Tuning a nanobody against 4-oxalocrotonate tautomerase

The target is 4-oxalocrotonate tautomerase from Novimethylophilus sp.

Target sequence: MPCLRIETTQGWLEGRSAELFARVDAALCQVLKVPPHDSLIRLNEYPEEKLYRPVSASKCHTFIEVALFAGRTLETKRALHATLTQVIVDLGAAEDDVTIALYEVALDNWGIRGGRPASEFSFGFPITI

Starting nanobody, numbered sequentially along the chain: QVQLVETGGGLVQPGGSLRLSCAASGFTFAYIAIGWARQVPGKGLEWVSYIGFDGDKGYQDSVKGRFTISRDNAKSTVYLQMNSLKPEDTAVYYCATFLILTPNRPIIQSWGQGTQVTVSS

Here is the predicted structure of the unmutated complex.
């Protein structure tokens, strides 16, 4: 169950948050093999005056934080970076406007399903790929 | 951005074969799902086949067993081998990038200029 936070400047998405969520969910399913609609995806849009961007960034600059189960290979992480970047670019950003940070959280450090560590469960998808 | 250029279309008789090629962008190509969509005259764009970064393949039911997708990451190229072609396969074929929600629900993201395939006597 990945947890994502997507942060960008308000306006340029032009109300396409539903499309963004659907495409991000599909990217996660494709790359991480997680079930559809199992991920938490949050969009935070900031007024221009509340977001200090790198000098080279446009208003389309997008930061994606991904908290995920630890254990994915570098190849899977490369695919995650590439696929999520393509989602944002296809919506109108430039490739250089997208920054992604992956937060690998060990299964013991996930509290799920009534406050139990994720390490106590079996999942219907691989976590070591 | 991924740039996609299709080649290999043409006129073929029913039962014939064609091989489509797609030249795509470099390093990002290896890590995304890519494949083929087509536009049959009078219809919208529909997915045909995809291949994921991990080698997982999907085919629309109407082409299973007749079409084979492959990719060569060193050459940034995707291929579609189309055998046993039928008049119903007549369409503009587009190399496309995909998001794979489920194996039967690929989402077409972006596509190239297309190559015409005509299956006719």
């Amino acid at each position: 169950m990945p947890c994502l936070r997507i942060e960008t400047t308000q306006g340029w998405l032009e109300g396409r948050s539903a499309e963004l969520f659907a495409r991000v969910d599909a990217a996660l399913c494709q790359v991480l093999k997680v079930p559809p609609h199992d991920s938490l995806i949050r969009l935070n849009e900031y007024p221009e005056e509340k977001l200090y961007r790198p000098v080279s960034a446009s208003k389309c600059h997008t930061f994606i934080e991904v908290a995920l189960f630890a254990g994915r290979t570098l190849e899977t992480k490369r695919a995650l970076h590439a696929t999520l970047t393509q989602v944002i670019v296809d919506l109108g950003a430039a490739e250089d406007d997208v920054t992604i940070a992956l937060y690998e959280v060990a299964l013991d450090n996930w509290g799920i399903r009534g406050g139990r560590p994720a390490s106590e469960f079996s999942f219907g998808f691989p976590i070591t790929i | 951005q991924v740039q996609l250029v299709e080649t290999g279309g043409g006129l073929v008789q029913p039962g014939g074969s064609l091989r489509l090629s797609c030249a795509a962008s470099g390093f990002t190509f290896a890590y995304i799902a890519i494949g083929w969509a087509r536009q049959v005259p009078g219809k919208g764009l529909e997915w045909v086949s995809y291949i994921g970064f991990d080698g997982d393949k999907g085919y629309q039911d109407s082409v299973k067993g007749r079409f084979t997708i492959s990719r060569d990451n060193a050459k940034s190229t995707v291929y579609l081998q189309m055998n046993s072609l039928k008049p119903e396969d007549t369409a503009v074929y587009y190399c496309a990038t995909f998001l794979i929600l489920t194996p039967n629900r690929p989402i077409i993201q972006s596509w190239g200029q297309g190559t015409q395939v005509t299956v006719s006597s």

All structures and outcomes here are computed predictions, plausible but unverified by measurement.

The first variant swaps threonine 28 to asparagine in CDR1, the nanobody's first binding loop. The predicted effect is positive. Threonine only grazes the target's Ala82 and Gln86, whereas asparagine settles against Ala82, perhaps because its amide reaches a little farther from the backbone. This variant becomes the template, the design on which further swaps are made.

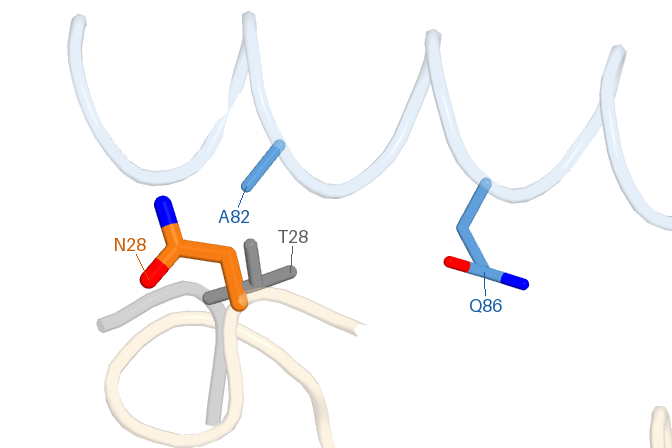
Threonine 28 to asparagine near the target's Ala82 and Gln86, with the old side chain gray, the new one orange and target residues blue. Dashes in these pictures mark polar contacts in a single prediction; the text goes by what most predictions agree on, which may be fewer bonds.

Next come alanine 33 to serine in CDR1 and leucine 99 to phenylalanine in CDR3. Their predicted effect is strongly negative. In the template, Ala33 brushes the target's Gln30, and Leu99 nestles among its helical residues Arg23, Ala26, Ala27 and Val87. The variant cannot be placed reliably on the target. A rigid ring may be too bulky for leucine's niche, though the serine could also contribute.

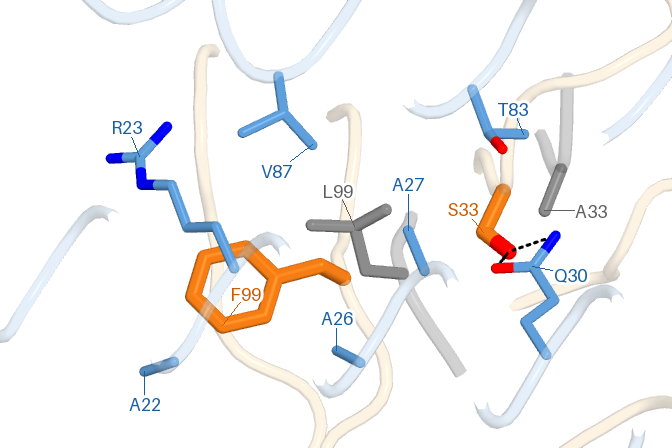
Leucine 99 to phenylalanine and alanine 33 to serine, with target residues including Ala26, Gln30 and Val87.

Alanine 30 to aspartate in CDR1 is paired with glutamine 109 to alanine in CDR3, and the predicted effect is positive. Neither side chain at binder position 30 holds a contact. Gln109 skims the target's Arg23, Gln86, Val87 and Asp90, while alanine skims only Arg23 and Asp90. Elsewhere, the binder's Leu101 gains packing against target Asp25. A smaller residue at 109 may let CDR3 settle better, but the credit cannot be divided. Both swaps enter the template.

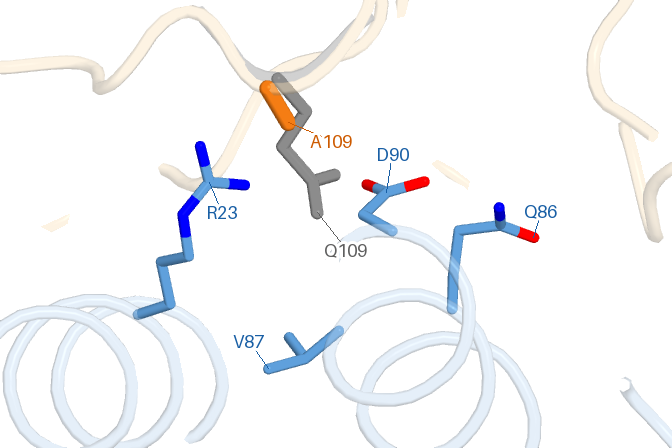
Glutamine 109 to alanine beside the target's Arg23, Gln86, Val87 and Asp90.

Two CDR3 swaps follow, leucine 101 to isoleucine and arginine 105 to glutamate. Together they have a large negative predicted effect. Leu101 lies against the target's Asp25, Ala26 and Pro36, but the nanobody shifts and isoleucine meets target Phe123 instead. The binder's Thr102 also leaves Pro36. Position 105 has no lasting contact in either form. Isoleucine's branch near the backbone could disturb the loop, as could the charge reversal.

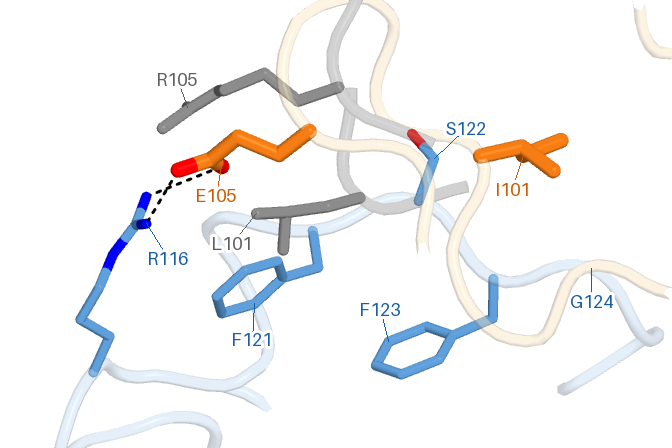
An overlay showing leucine 101 to isoleucine and arginine 105 to glutamate, with the target's Arg116 and Phe121 through Gly124.

Another CDR3 variant combines leucine 99 to methionine with leucine 101 to lysine. The predicted effect is sharply negative. The two leucines normally flank the target's Ala26 and cover the surface around it, and without them no dependable binding arrangement emerges. Methionine is more flexible and lysine brings a charge that is costly to bury, so either might undo this packing.

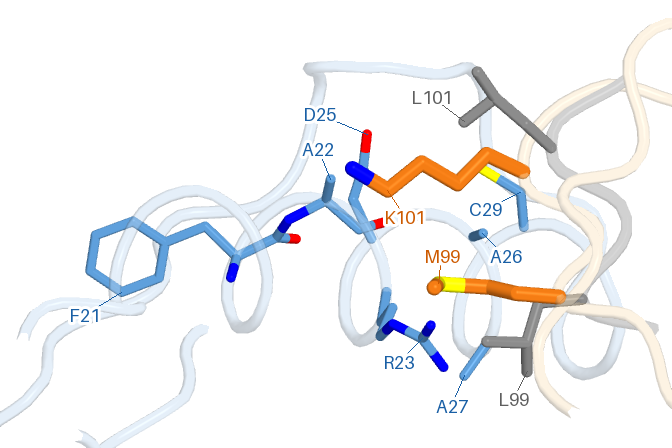
Leucine 99 to methionine and leucine 101 to lysine, overlaid on the template near target residues including Arg23, Asp25 and Ala26.

Isoleucine 100 to leucine, alone in CDR3, has a strongly negative predicted effect. Ile100 rests on the target's Gln30 and hydrogen bonds to it, including directly from backbone to backbone. Leucine keeps the packing and some hydrogen bonding but loses that link between the main chains, and the binder's Thr102 comes off target Pro36. Since the side chains are isomers, shape is the likely cause: isoleucine's branching may hold the backbone in position.

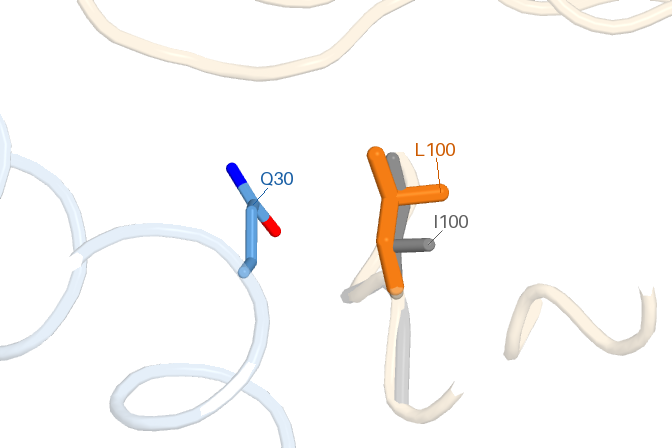
Isoleucine 100 to leucine next to the target's Gln30.

With alanine 33 to tyrosine in CDR1 and isoleucine 100 to tyrosine in CDR3, the predicted effect is heavily negative. Both original residues lie by the target's Gln30. The variant docks differently, with Tyr33 grazing target Lys33, and Tyr100 lying against target Met1, Asp38 and Phe69 and hydrogen bonding to Asp38. The rings may not fit the original site, and their new contacts apparently do not make up for leaving it.

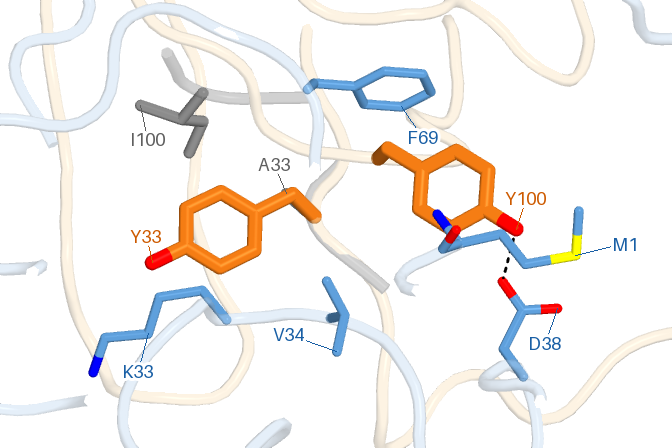
An overlay showing isoleucine 100 to tyrosine and alanine 33 to tyrosine, with target residues including Met1, Lys33, Asp38 and Phe69.

In CDR2, lysine 57 to isoleucine is about neutral in its predicted effect. Neither residue keeps in touch with the target, which probably explains why trading a charge for a hydrocarbon matters so little. The template retains lysine.

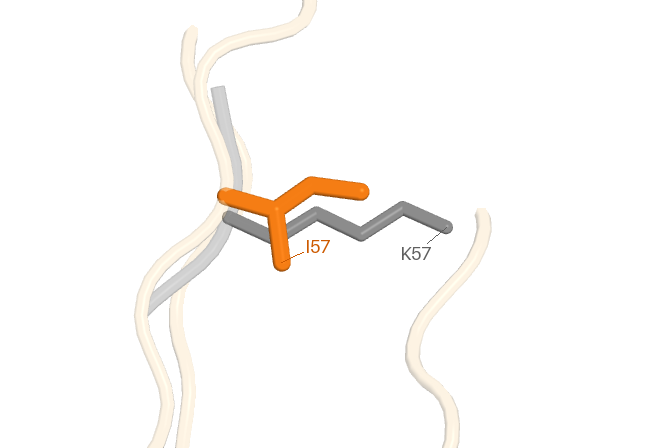
Lysine 57 to isoleucine, with no target residue near enough to draw.

Leucine 101 to methionine comes with isoleucine 107 to threonine, both in CDR3. The predicted effect is negative by a wide margin. In the template, Leu101 covers the target's Asp25, Ala26 and Pro36, and Ile107 lightly meets its Ala22 and Ala26. The variant sits another way: Met101 forms a main-chain hydrogen bond with target Ser122 and leans on Gly124, while Thr107 hydrogen bonds to target Arg113. Either swap may weaken the loop's nonpolar fit to the helix.

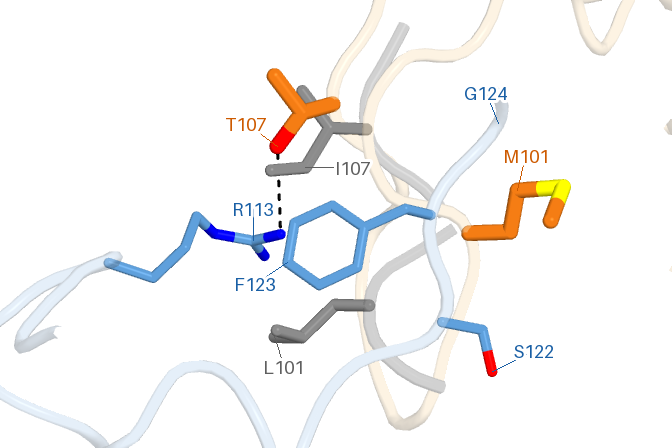
An overlay showing leucine 101 to methionine and isoleucine 107 to threonine, with the target's Arg113 and Ser122 through Gly124.

For glycine 52 to leucine in CDR2, the predicted effect is roughly neutral. Glycine makes no stable contact, whereas leucine reaches the target's Gln30. The binder's Ile32 also gains packing against target Gln86, but its Tyr31 loses a backbone hydrogen bond to target Thr83. The gains and the loss may cancel, and the template keeps glycine.

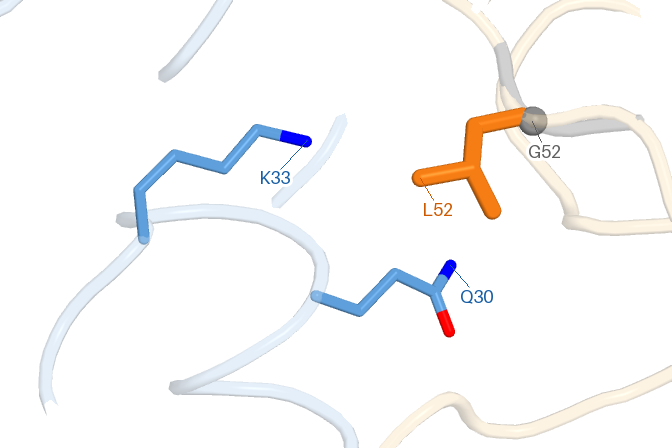
Glycine 52 to leucine near the target's Gln30 and Lys33.

The next variant changes CDR3 neighbors, isoleucine 100 to tyrosine and leucine 101 to tryptophan. Its predicted effect is strongly negative. The loop abandons the target's Gln30, Ala26 and Pro36 as the nanobody takes another position. Tyr100 now meets target Met1, Arg113 and Phe123, while Trp101 lies along target Ser122 through Gly124, pairing backbones with Ser122. These aromatics are plausibly too large for the original site.

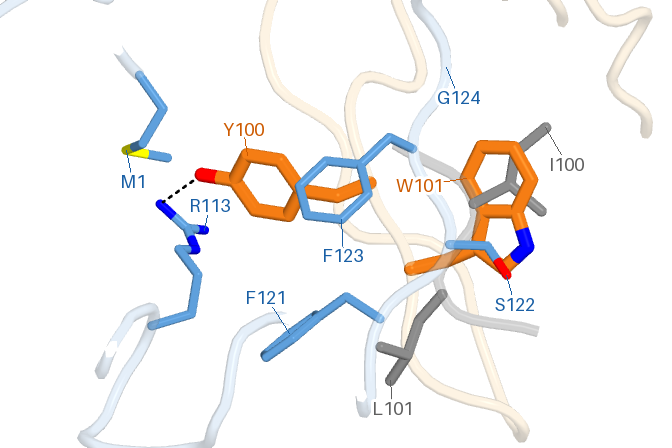
An overlay showing isoleucine 100 to tyrosine and leucine 101 to tryptophan, with target residues including Met1, Arg113, Ser122 and Phe123.

Glycine 26 to glutamate in CDR1 and alanine 109 to leucine in CDR3 give a large negative predicted effect. Gly26 has only glancing contact with the target's Glu95, as does Ala109 with its Arg23 and Asp90, yet the variant finds no convincing placement. Glutamate might be repelled by Glu95 or restrict a loop that needs glycine's flexibility, or leucine might crowd the edge of the interface.

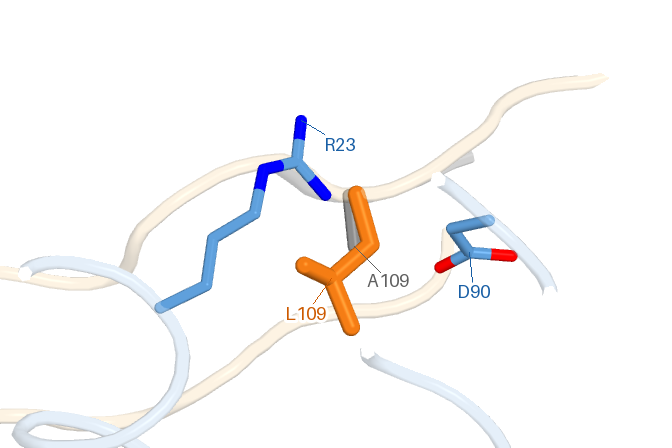
Alanine 109 to leucine, overlaid on the template beside the target's Arg23 and Asp90.

When the only swap is leucine 99 to glutamate in CDR3, the predicted effect is severely negative. Leucine's seat among the target's Arg23, Ala26, Ala27 and Val87 is lined largely with hydrocarbon, and with glutamate the modelled complex becomes uncertain. The nearby arginine might look like a partner for an acid, but stripping water from a carboxylate here probably costs more than any pairing returns.

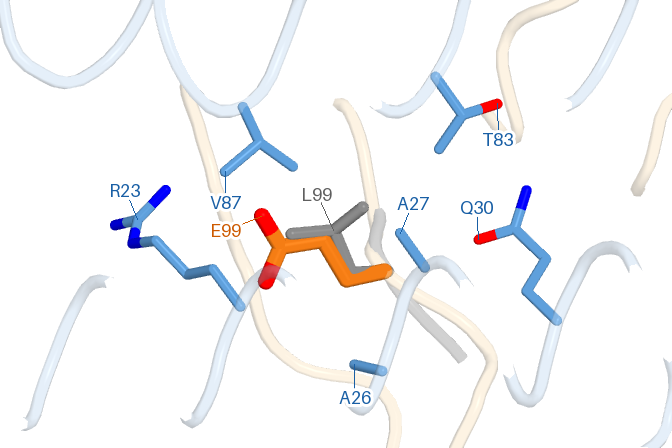
Leucine 99 to glutamate, overlaid on the template among target residues including Arg23, Ala26, Ala27 and Val87.

Threonine 102 to serine is combined with alanine 109 to glutamine, which restores a starting residue in CDR3. Here the predicted effect is strongly negative. Serine lacks threonine's methyl group and loses the packing against target Pro36. Gln109 again skims the target's Gln86 and Val87 as well as Arg23 and Asp90, and the binder's Leu101 loses target Asp25. That contact first appeared in the variant that introduced Ala109, so both swaps may share the blame.

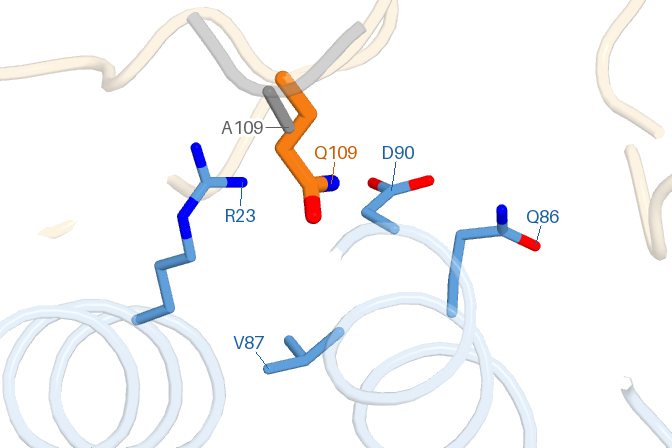
Alanine 109 to glutamine beside the target's Arg23, Gln86, Val87 and Asp90.

Isoleucine 34 to methionine in CDR1 and proline 106 to valine in CDR3 have a positive predicted effect. Neither position holds a target contact before or after, but the binder's Ile107 now rests against target Arg23. Removing proline's constraint may free its neighbor to move, or methionine may alter packing within the nanobody. The contacts do not settle which matters. Both swaps join the template.

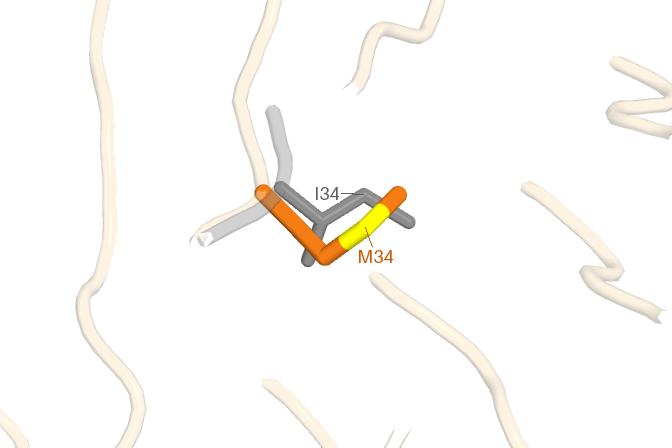
Isoleucine 34 to methionine, with no target residue near enough to draw.

Swapping leucine 101 to glutamate in CDR3 produces a large negative predicted effect. In the current template, leucine lies against the target's Ala26 and Pro36, while the variant has no well-defined position on the target. Those nonpolar side chains offer a charge nothing, and the target's nearby Asp25 may repel it.

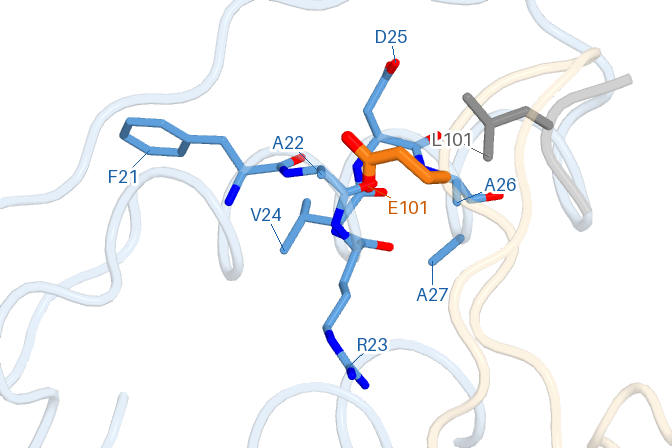
Leucine 101 to glutamate, overlaid on the template along the target's Phe21 through Ala27.

In CDR1, isoleucine 32 to tryptophan has a sharply negative predicted effect. Isoleucine fits against the target's helical Ala82 and Thr83, and with tryptophan no reliable complex is predicted. Both side chains are hydrophobic, so the likelier problem is that the broad indole ring needs more room than the helix leaves.

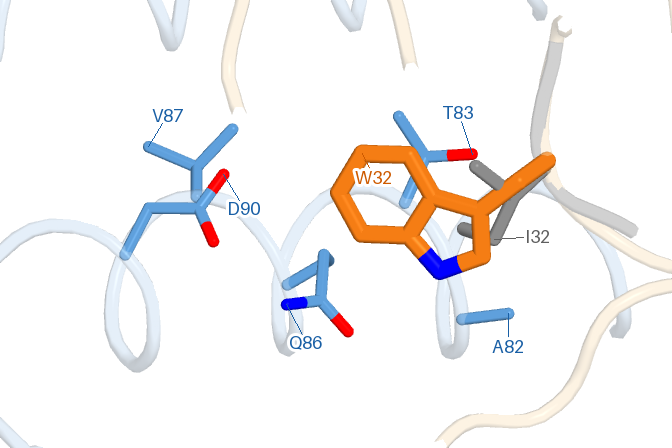
Isoleucine 32 to tryptophan, overlaid on the template near target residues including Ala82, Thr83 and Gln86.

For phenylalanine 53 to tryptophan in CDR2, the predicted effect is about neutral. Phenylalanine touches the target's Val31 and Ala79. Tryptophan keeps Ala79 but exchanges Val31 for Glu75 and Thr76, while the binder's Leu101 loses target Pro36. There seems to be room for a larger ring here, though it brings no net gain, and phenylalanine stays.

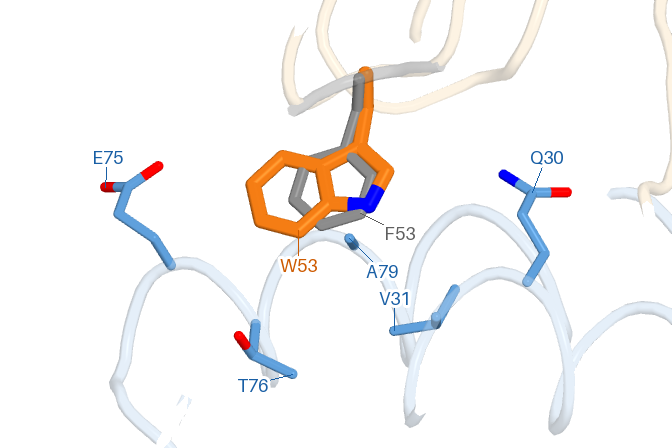
Phenylalanine 53 to tryptophan among the target's Gln30, Val31, Glu75, Thr76 and Ala79.

The best design carries threonine 28 to asparagine, alanine 30 to aspartate, isoleucine 34 to methionine, proline 106 to valine and glutamine 109 to alanine. Relative to the start, their combined predicted effect is strongly positive, and the interface is modelled with confidence.

Final sequence: QVQLVETGGGLVQPGGSLRLSCAASGFNFDYIAMGWARQVPGKGLEWVSYIGFDGDKGYQDSVKGRFTISRDNAKSTVYLQMNSLKPEDTAVYYCATFLILTPNRVIIASWGQGTQVTVSS

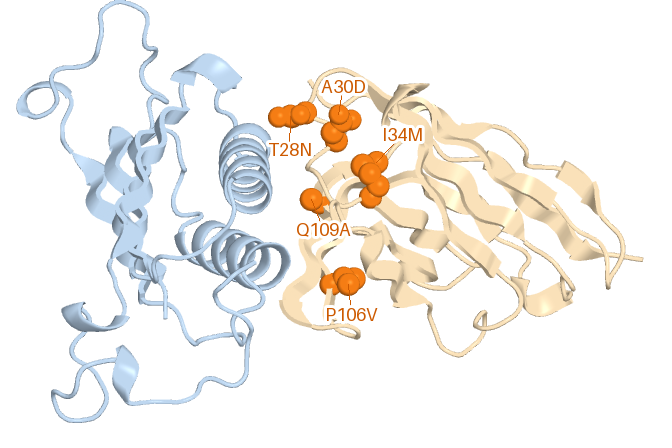
The final complex, with the target pale blue, the nanobody pale orange and side chains that differ from the start as orange spheres.

Against this target, the predictions favor preserving the center of CDR3. That means leucine at 99 for the target's Arg23, Ala26, Ala27 and Val87, isoleucine at 100 for backbone pairing with its Gln30, and leucine at 101 for its Ala26 and Pro36, with the binder's Thr102 also on Pro36. Farther along, Ile107 rests on target Arg23 and Ser110 hydrogen bonds to target Asp90.

In CDR1, the favored design sets Asn28 and a compact, nonpolar Ile32 against the target's Ala82, while Tyr31 hydrogen bonds to target Glu75 and Thr83. In CDR2, either phenylalanine or tryptophan serves at 53, and Asp54 and Asp56 form salt bridges with target Lys33. No variant tests these aspartates or Tyr31.

The predictions argue against glutamate at binder positions 99 and 101, tryptophan at 32 and even leucine at 100. Aromatics at 99 through 101 and residues larger than alanine at 109 also look unfavorable, though that evidence comes from paired swaps. The predicted gains come from modest changes at the rim of the interface or away from it, with the central side chains left intact.